# Fitting a minibinder to the surface of a bacterial SRPBCC domain-containing protein

The surface covered by the binder was a largely nonpolar patch of a bacterial SRPBCC domain-containing protein. A helix presented small glycine and alanine residues between a leucine and a phenylalanine, neighbouring loops added a tryptophan and another leucine, and charged side chains lined the rim.

Target sequence: MSAAGVETRTVTVEREIAHPAERIWRALTEPHLIAEWLMANDFVPEAGHRFGLKAEWGDLNCEVLEIEPERTLAYRWAGLGLDSVVTWTLTPVAGGTRLTMVQTGFLPEQKLAYHGARAGWPRFLDRLETVLAGLG

Starting binder sequence: DDDDDFDPDELDLSVEEMAEIFLELRRLIEENPDNFDRILEVLERHEKRFAKAQRAAIREMRENRGASPSLRLRLVRSFMFALAMIIAYFQ

This is the structural model for those sequences.
Amino acid sequence: MSAAGVETRTVTVEREIAHPAERIWRALTEPHLIAEWLMANDFVPEAGHRFGLKAEWGDLNCEVLEIEPERTLAYRWAGLGLDSVVTWTLTPVAGGTRLTMVQTGFLPEQKLAYHGARAGWPRFLDRLETVLAGLG
Amino acid sequence: DDDDDFDPDELDLSVEEMAEIFLELRRLIEENPDNFDRILEVLERHEKRFAKAQRAAIREMRENRGASPSLRLRLVRSFMFALAMIIAYFQ
Repeated sequence: MSAAGVETRTVTVEREIAHPAERIWRALTEPHLIAEWLMANDFVPEAGHRFGLKAEWGDLNCEVLEIEPERTLAYRWAGLGLDSVVTWTLTPVAGGTRLTMVQTGFLPEQKLAYHGARAGWPRFLDRLETVLAGLG
Repeated sequence: DDDDDFDPDELDLSVEEMAEIFLELRRLIEENPDNFDRILEVLERHEKRFAKAQRAAIREMRENRGASPSLRLRLVRSFMFALAMIIAYFQ
């Protein structure tokens, strides 16, 4: 164990998406679009805003940490013992945008939560791409 | 790099059944945060129907019966988080 503290696992998912950053940003930040690909919510794109991701069996407690329109969105993603940070990054590429999601903060004893997130985020991103196709 | 990668297609449980299990676990935690043995009994009842990664987590929980209450609760909540993710993306 390093003197720097507890080792955590990280989930990274990345897609090159044939849509402009502006359209992807709408899907990441408009509550009615977030609800189509992720969960019901009361998101507001403002640093320090606390919001919930809501399901029938419970809520995740989130807080916007960083927002740079069409470039970066980071928020705390907490609940069920998890205290994580989700960071979205949009990078221009030829023909579209590279969308990167990084979720950090999975403790060593949260191995199954880490595997669930690794399996789940790609499926949520499939839904995101369907939502994006519907916008344009 | 993890041999216990989760494959949700391995499950022999419906979304409704998984939601029922989730709610039962939540109720047991609400009654007593240190209700580990009863929670483990619930999970073991369904063990054959869970995916490989979940069955590995149940084995880890059995190995940790003697751990601190805080570690035991974290293991339970990690299981619940994974269930919540599965339920969310199958609905």

The 91-residue binder met this patch mainly through helix 4, helped by helices 1 and 3 and an acidic amino-terminal loop. All structures and outcomes here were computed, not measured. Each trial made replacements in the reference, meaning the best binder so far, and was compared with it.

## Trial 1: p.Asp2Glu and p.Ala19Leu

Neither Asp2, in the binder's opening loop, nor Ala19, in helix 1, had a lasting contact with the target. The variant ranked higher and became the reference. Glu2 stayed free, while Leu19 lay against target Glu56 and Trp57. The longer nonpolar side chain probably covered surface beyond alanine's reach, although neither replacement was tested alone.

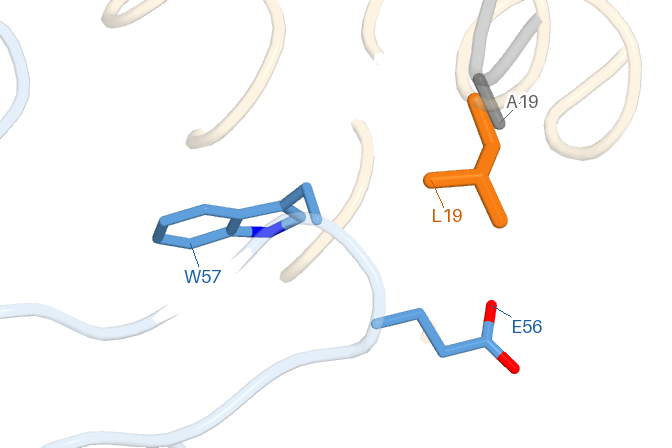
Replacement p.Ala19Leu beside target Glu56 and Trp57, with the old side chain gray, the new one orange and target residues blue. Here and below, any dashes link polar atoms that lie close in one sampled model; the text goes by what most predictions agree on, which may be fewer bonds.

## Trial 2: p.Phe81Tyr

Phe81 of helix 4 nestled among target Leu80, Leu82 and Ala113. With tyrosine, the design was predicted to bind about as well, and the reference stood. The ring kept its neighbours and added a hydrogen bond to target Trp77. Contacts elsewhere shifted toward target Trp57, with binder Met85 leaving target Gly120 and Phe124, so gains and losses may have cancelled.

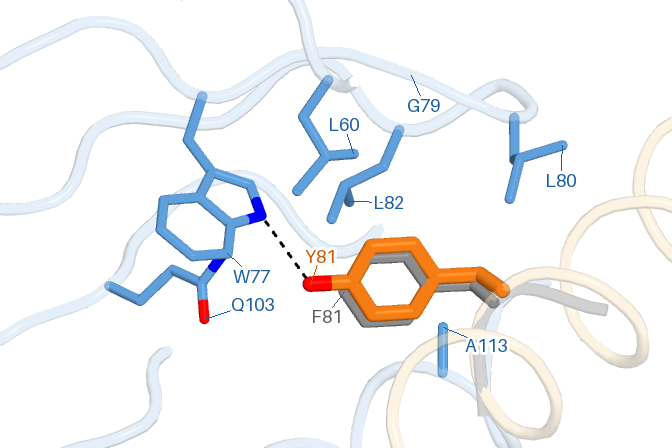
Replacement p.Phe81Tyr among target Trp77, Leu80, Leu82 and Ala113.

## Trial 3: p.Arg74His

Arg74, on helix 4, formed a salt bridge with target Glu109. Histidine left the ranking essentially unchanged and was not kept. It still rested against the glutamate without pairing charges, suggesting that this bridge contributed little, as is common where water competes for both partners.

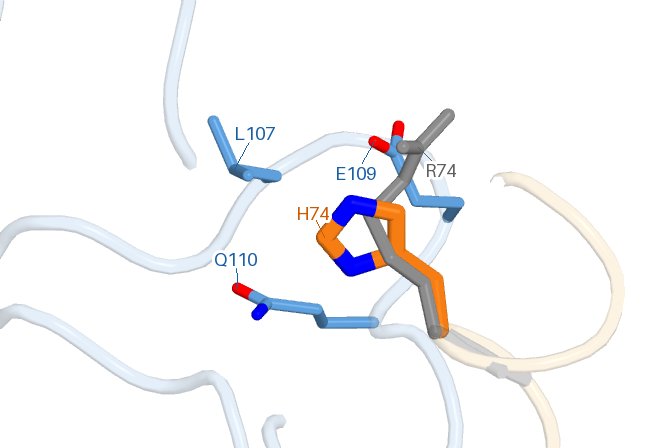
Replacement p.Arg74His near target Leu107, Glu109 and Gln110.

## Trial 4: p.Asp4Glu and p.Phe81Tyr

Binder loop residue Asp4 leaned on target His115, and Phe81 on target Leu80, Leu82 and Ala113. The pair ranked about level with the reference, which was retained. Glu4 only grazed the histidine. Tyr81 again bonded to target Trp77 while binder Met85 lost packing on the target helix, apparently the same even trade.

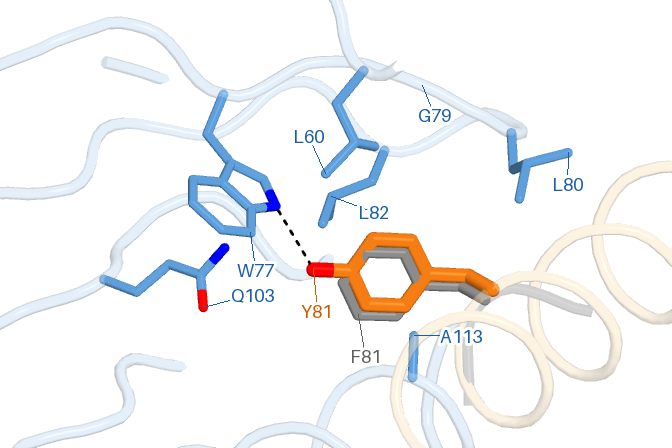
Replacement p.Phe81Tyr with target Trp77, Leu80, Leu82 and Ala113.

## Trial 5: p.Leu19Met and p.Phe79His

Binder Leu19 covered target Glu56 and Trp57, and Phe79 of helix 4 touched target Leu112. Predicted binding hardly changed, and neither replacement was adopted. Both new side chains kept the same partners, so these positions seemed to tolerate some variety when packing was preserved.

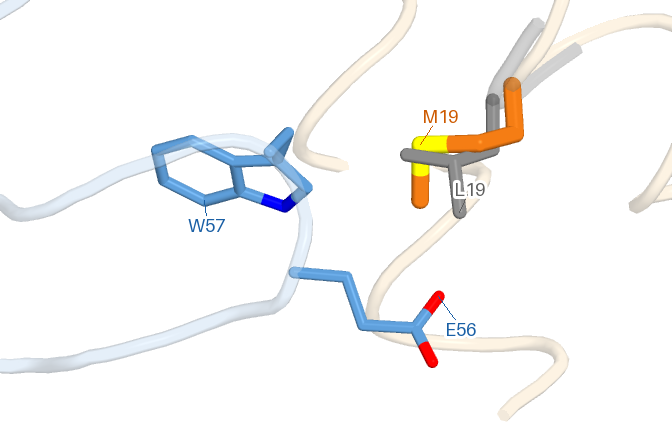
Replacement p.Leu19Met beside target Glu56 and Trp57.

## Trial 6: p.Met80Leu

The binder's Met80, in helix 4, rested on the target's Leu80. The variant ranked much the same and was set aside. The shorter, branched side chain scarcely reached that partner, implying that the methionine contact was a minor one.

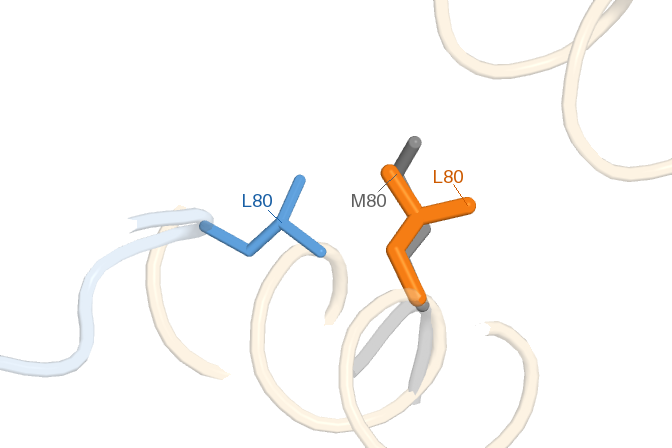
Binder replacement p.Met80Leu next to target Leu80.

## Trial 7: p.Leu23Arg and p.Ser78Asn

Leu23 of helix 1 brushed target Glu56 and Trp57. Ser78 of helix 4 touched target Gln110 and hydrogen-bonded to the backbone of target Leu112 and Ala113. The variant was predicted to bind worse and was dropped.

Arg23 gained a salt bridge to target Glu56 and Asn78 kept the backbone bonds, but binder Met85 lost target Gly120. Asparagine may have crowded a tight spot, or arginine may have been costly to strip of water; the contacts did not settle the cause.

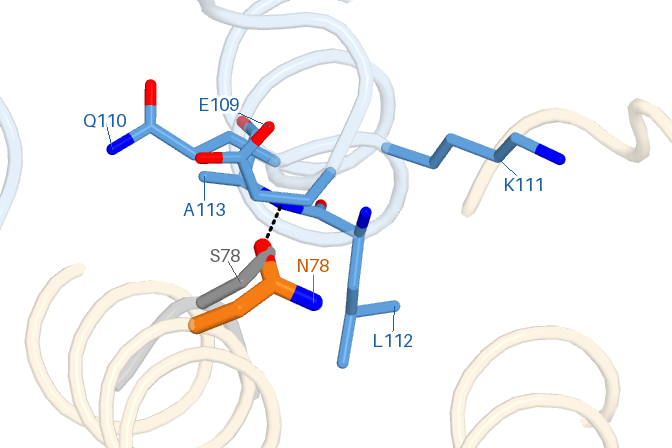
Replacement p.Ser78Asn near target Gln110, Leu112 and Ala113.

## Trial 8: p.Leu11Ile

Leu11 lay in the binder's opening loop, without a steady target partner. The isoleucine variant ranked higher and became the reference. Ile11 made no lasting contact either, although binder Ala84 gained a backbone hydrogen bond to target Trp57. Branching nearer the main chain may have adjusted the loop or the binder's internal packing, but direct contacts offered no explanation.

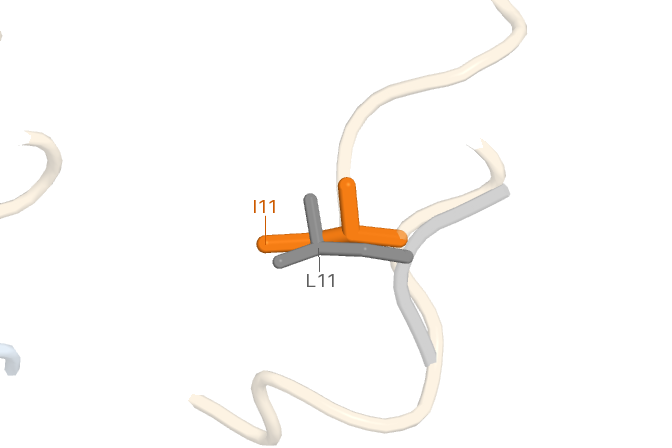
Replacement p.Leu11Ile, with no target residue close enough to draw.

## Trial 9: p.Gln54Thr and p.Tyr89Arg

Gln54 of helix 3 touched target Leu112. Tyr89 of helix 4 lay against target Arg123, Phe124 and Arg127, with a backbone hydrogen bond to the last. The design ranked far lower and was discarded.

Thr54 hardly reached the leucine, and Arg89 kept only target Arg123. The salt bridge from binder Asp5 to target Arg118 also vanished. Exchanging an aromatic ring for a positive charge among arginines was a plausible cause, though it was not isolated.

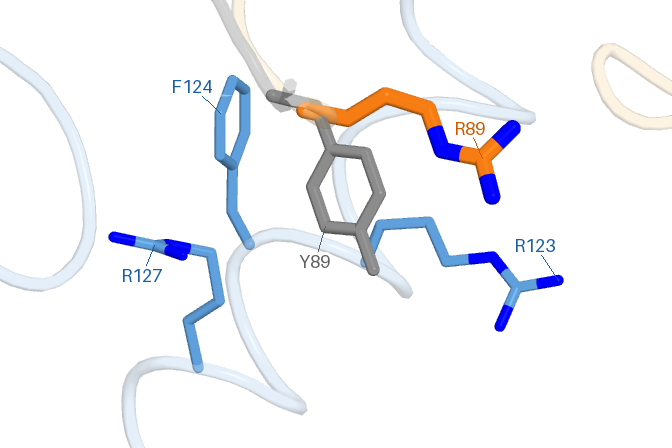
Replacement p.Tyr89Arg beside target Arg123, Phe124 and Arg127.

## Trial 10: p.Lys48Glu and p.Phe81Tyr

Lys48 of helix 2 had no regular target contact, whereas Phe81 sat among target Leu80, Leu82 and Ala113. This combination was predicted to bind far worse, leaving the reference in place. The binder could not be positioned reliably. Because tyrosine had been tolerated earlier, suspicion fell on the charge reversal or the combination, perhaps acting through the binder's own fold.

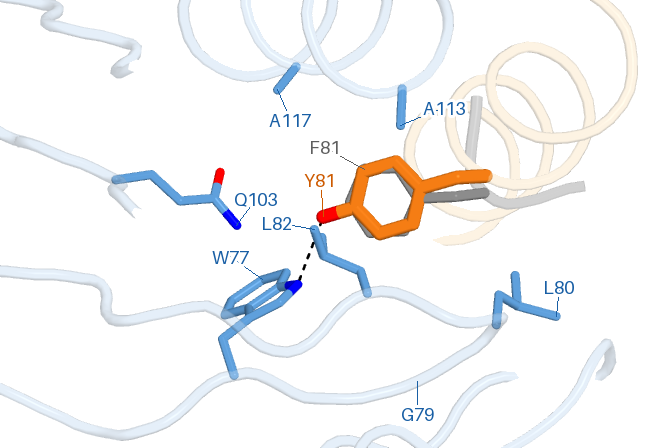
Replacement p.Phe81Tyr near target Trp77, Leu80, Leu82 and Ala117.

## Trial 11: p.Phe22His and p.Arg77Gln

Phe22 of helix 1 spanned target Trp57 and Leu80, and Arg77 of helix 4 lay along target Leu80 and Gly81. The variant ranked far lower and was not kept. No trustworthy arrangement of the complex emerged. A smaller, polar ring and a shorter side chain could each have uncovered the nonpolar surface around target Leu80.

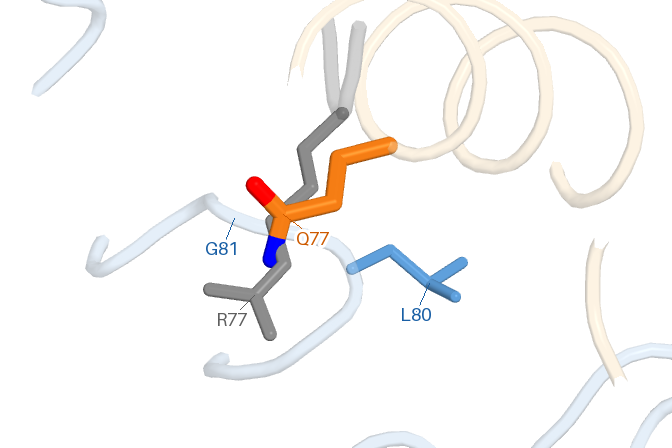
Replacement p.Arg77Gln beside target Leu80 and Gly81.

## Trial 12: p.Phe50Leu and p.Glu60Arg

Binder loop residue Phe50 had no steady target partner, and Glu60 of helix 3 only skimmed target Lys111. The ranking barely moved, so the reference stayed. Leu50 remained out of contact, while Arg60 brought a like charge near the lysine. Flexible side chains and surrounding water probably softened the repulsion.

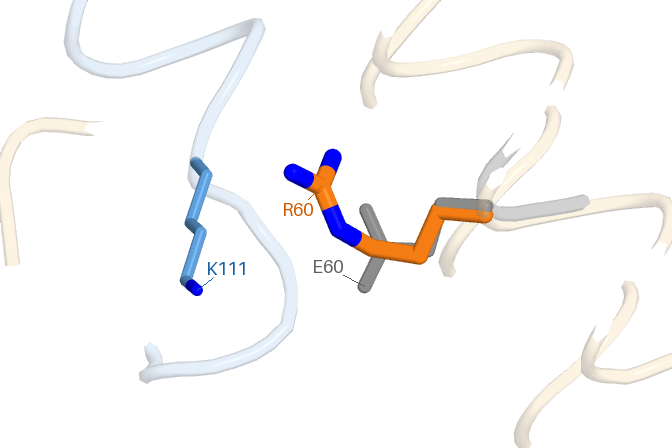
Replacement p.Glu60Arg near target Lys111.

## Trial 13: p.Ser78Ala and p.Ala84Trp

On helix 4, Ser78 bonded to the backbone of target Leu112 and Ala113, while Ala84 fitted against target Trp57 and bonded to it through the main chain. Predicted binding was far worse, and the pair was rejected. The binder's placement became uncertain. Alanine lacks serine's hydroxyl, and tryptophan needs far more room than a methyl group, so either could have disrupted the fit.

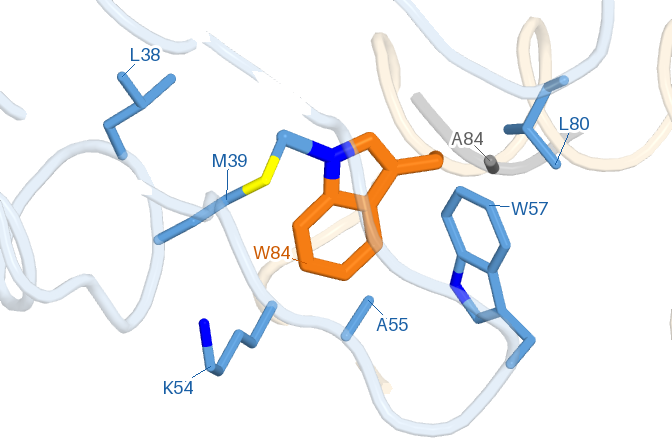
Replacement p.Ala84Trp among target Leu38, Met39, Trp57 and Leu80.

## Trial 14: p.Phe6Trp and p.Phe22Asn

Binder loop residue Phe6 covered target His115 and Gly116, and Phe22 touched target Trp57 and Leu80. The design ranked far lower than the reference, which held. Its contacts could not be assigned with confidence. As in trial 11, a polar residue had displaced Phe22, suggesting a need for nonpolar bulk there, although the larger Trp6 might also have interfered.

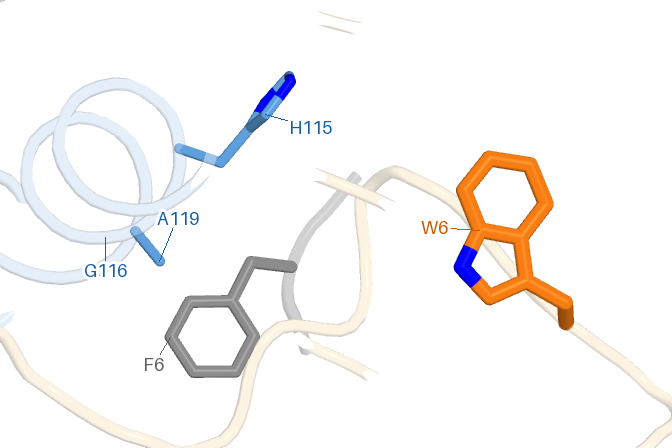
Replacement p.Phe6Trp, laid onto the earlier design's pose, with target His115, Gly116 and Ala119.

## Trial 15: p.Asp4Ser and p.Arg74His

Binder Asp4 lightly touched target His115, and Arg74 paired with target Glu109. The variant was predicted to bind about equally well and was not carried forward. Ser4 stayed marginal, and His74 kept the packing without the salt bridge, which again appeared dispensable.

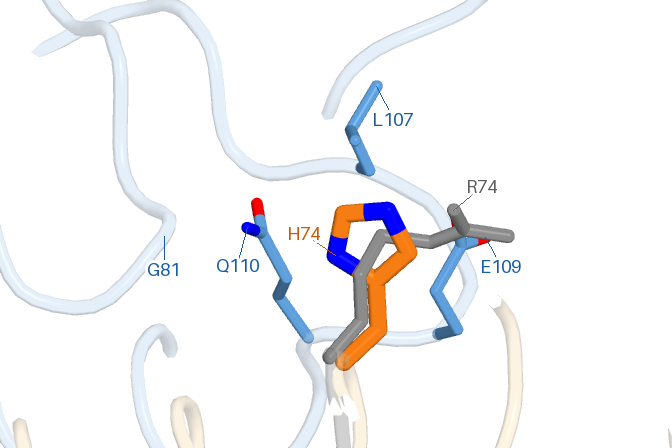
Replacement p.Arg74His with target Gly81, Leu107, Glu109 and Gln110.

## Trial 16: p.Gln91His

Gln91, at the binder's carboxyl terminus, hydrogen-bonded to target Glu56. Histidine ranked about the same, and glutamine was retained. The ring merely brushed target Glu56 and Arg127, and binder Asp5 lost its bridge to target Arg118. Both lost polar links, near the chain ends, presumably mattered little.

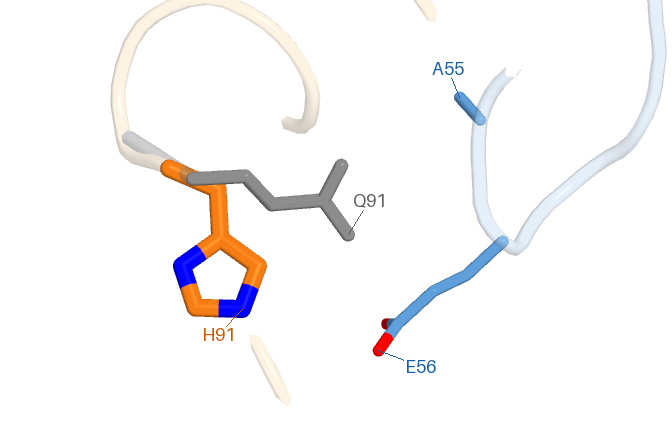
Replacement p.Gln91His beside target Ala55 and Glu56.

## Trial 17: p.Asp3His

Asp3, in the binder's acidic opening stretch, made no persistent target contact. Predicted binding was practically unaltered, and the reference remained. His3 found no partner either, consistent with a position facing solvent.

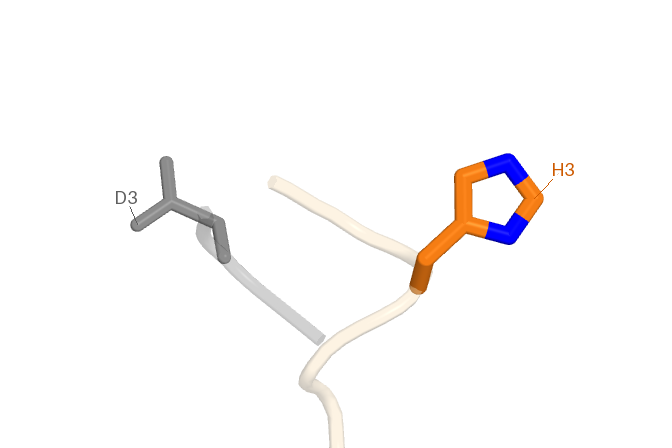
Replacement p.Asp3His, with the old binder laid onto the new pose and no target residue close enough to draw.

## Trial 18: p.Asp4Glu and p.Phe81Tyr

In the reference carrying Ile11, Asp4 grazed target His115 and Phe81 touched target Leu80, Leu82 and Ala113. The pair ranked roughly level and was not adopted. Glu4 lost contact, while Tyr81 bonded to target Trp77, a gain perhaps offset by lost packing at binder Arg77, Met80 and Met85. This tolerance further implicated p.Lys48Glu in trial 10.

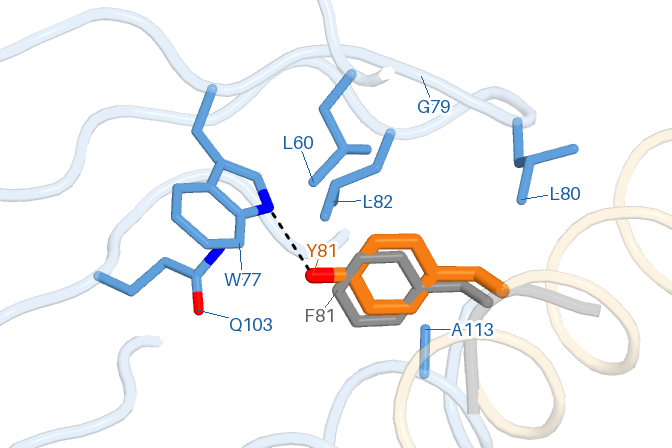
Replacement p.Phe81Tyr beside target Trp77, Leu80, Leu82 and Ala113.

## Trial 19: p.Pro8Phe and p.Ala88Glu

Binder loop residue Pro8 rested on target Ala119 and Arg123, and Ala88 of helix 4 on target Phe124. The variant was predicted to bind better and became the reference.

Both positions kept their partners. Phe8 also reached target Gly120, while Glu88 added packing on target Met39 and Trp57, a hydrogen bond to that tryptophan and a backbone bond to target Arg127. The wider coverage probably outweighed the loss of binder Gln54's packing and Ala84's backbone bond, but neither replacement could be credited alone.

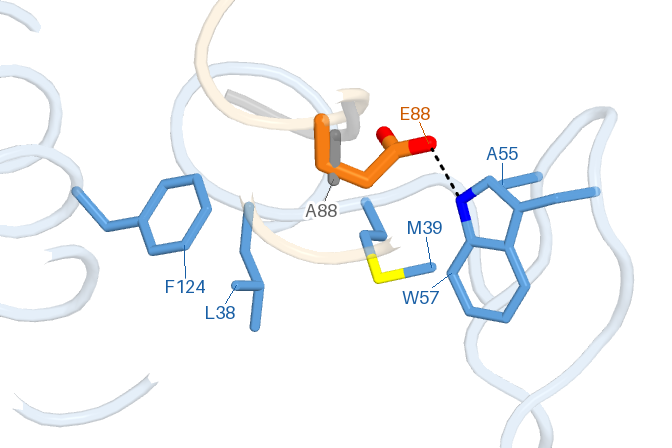
Replacement p.Ala88Glu among target Met39, Trp57 and Phe124.

## The design with p.Asp2Glu, p.Pro8Phe, p.Leu11Ile, p.Ala19Leu and p.Ala88Glu

The best design combined the replacements from trials 1, 8 and 19. It ranked far higher than the start, and its interface was predicted with confidence.

Final binder sequence: DEDDDFDFDEIDLSVEEMLEIFLELRRLIEENPDNFDRILEVLERHEKRFAKAQRAAIREMRENRGASPSLRLRLVRSFMFALAMIIEYFQ

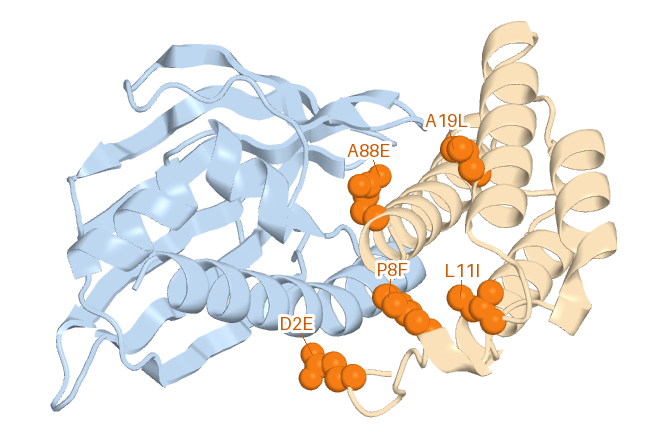
The whole final complex, with the target pale blue, the binder pale orange and side chains that differ from the start as orange spheres.

## What the target wants from a binder

The predictions favored broad nonpolar coverage. Binder Phe22 and a leucine or methionine at position 19 covered target Trp57, while phenylalanine or tyrosine at 81 met target Leu80 and Leu82. Binder Phe6, Phe8, Met85 and Tyr89 lined the target helix, whose glycines and alanines left room for large side chains. Favored designs kept binder Ser78 and Ala84 small where the chains came close, with hydrogen bonds from Ser78 and, in the best design, Glu88.

Polar contacts at the rim appeared to count for little, whereas binder positions 11 and probably 48 mattered without touching the target. Although the evidence came from paired replacements, the predictions argued against binders with a polar residue at position 22, bulk at 84, positive charge at 89, a charge reversal at 48 or a substitute for Ser78.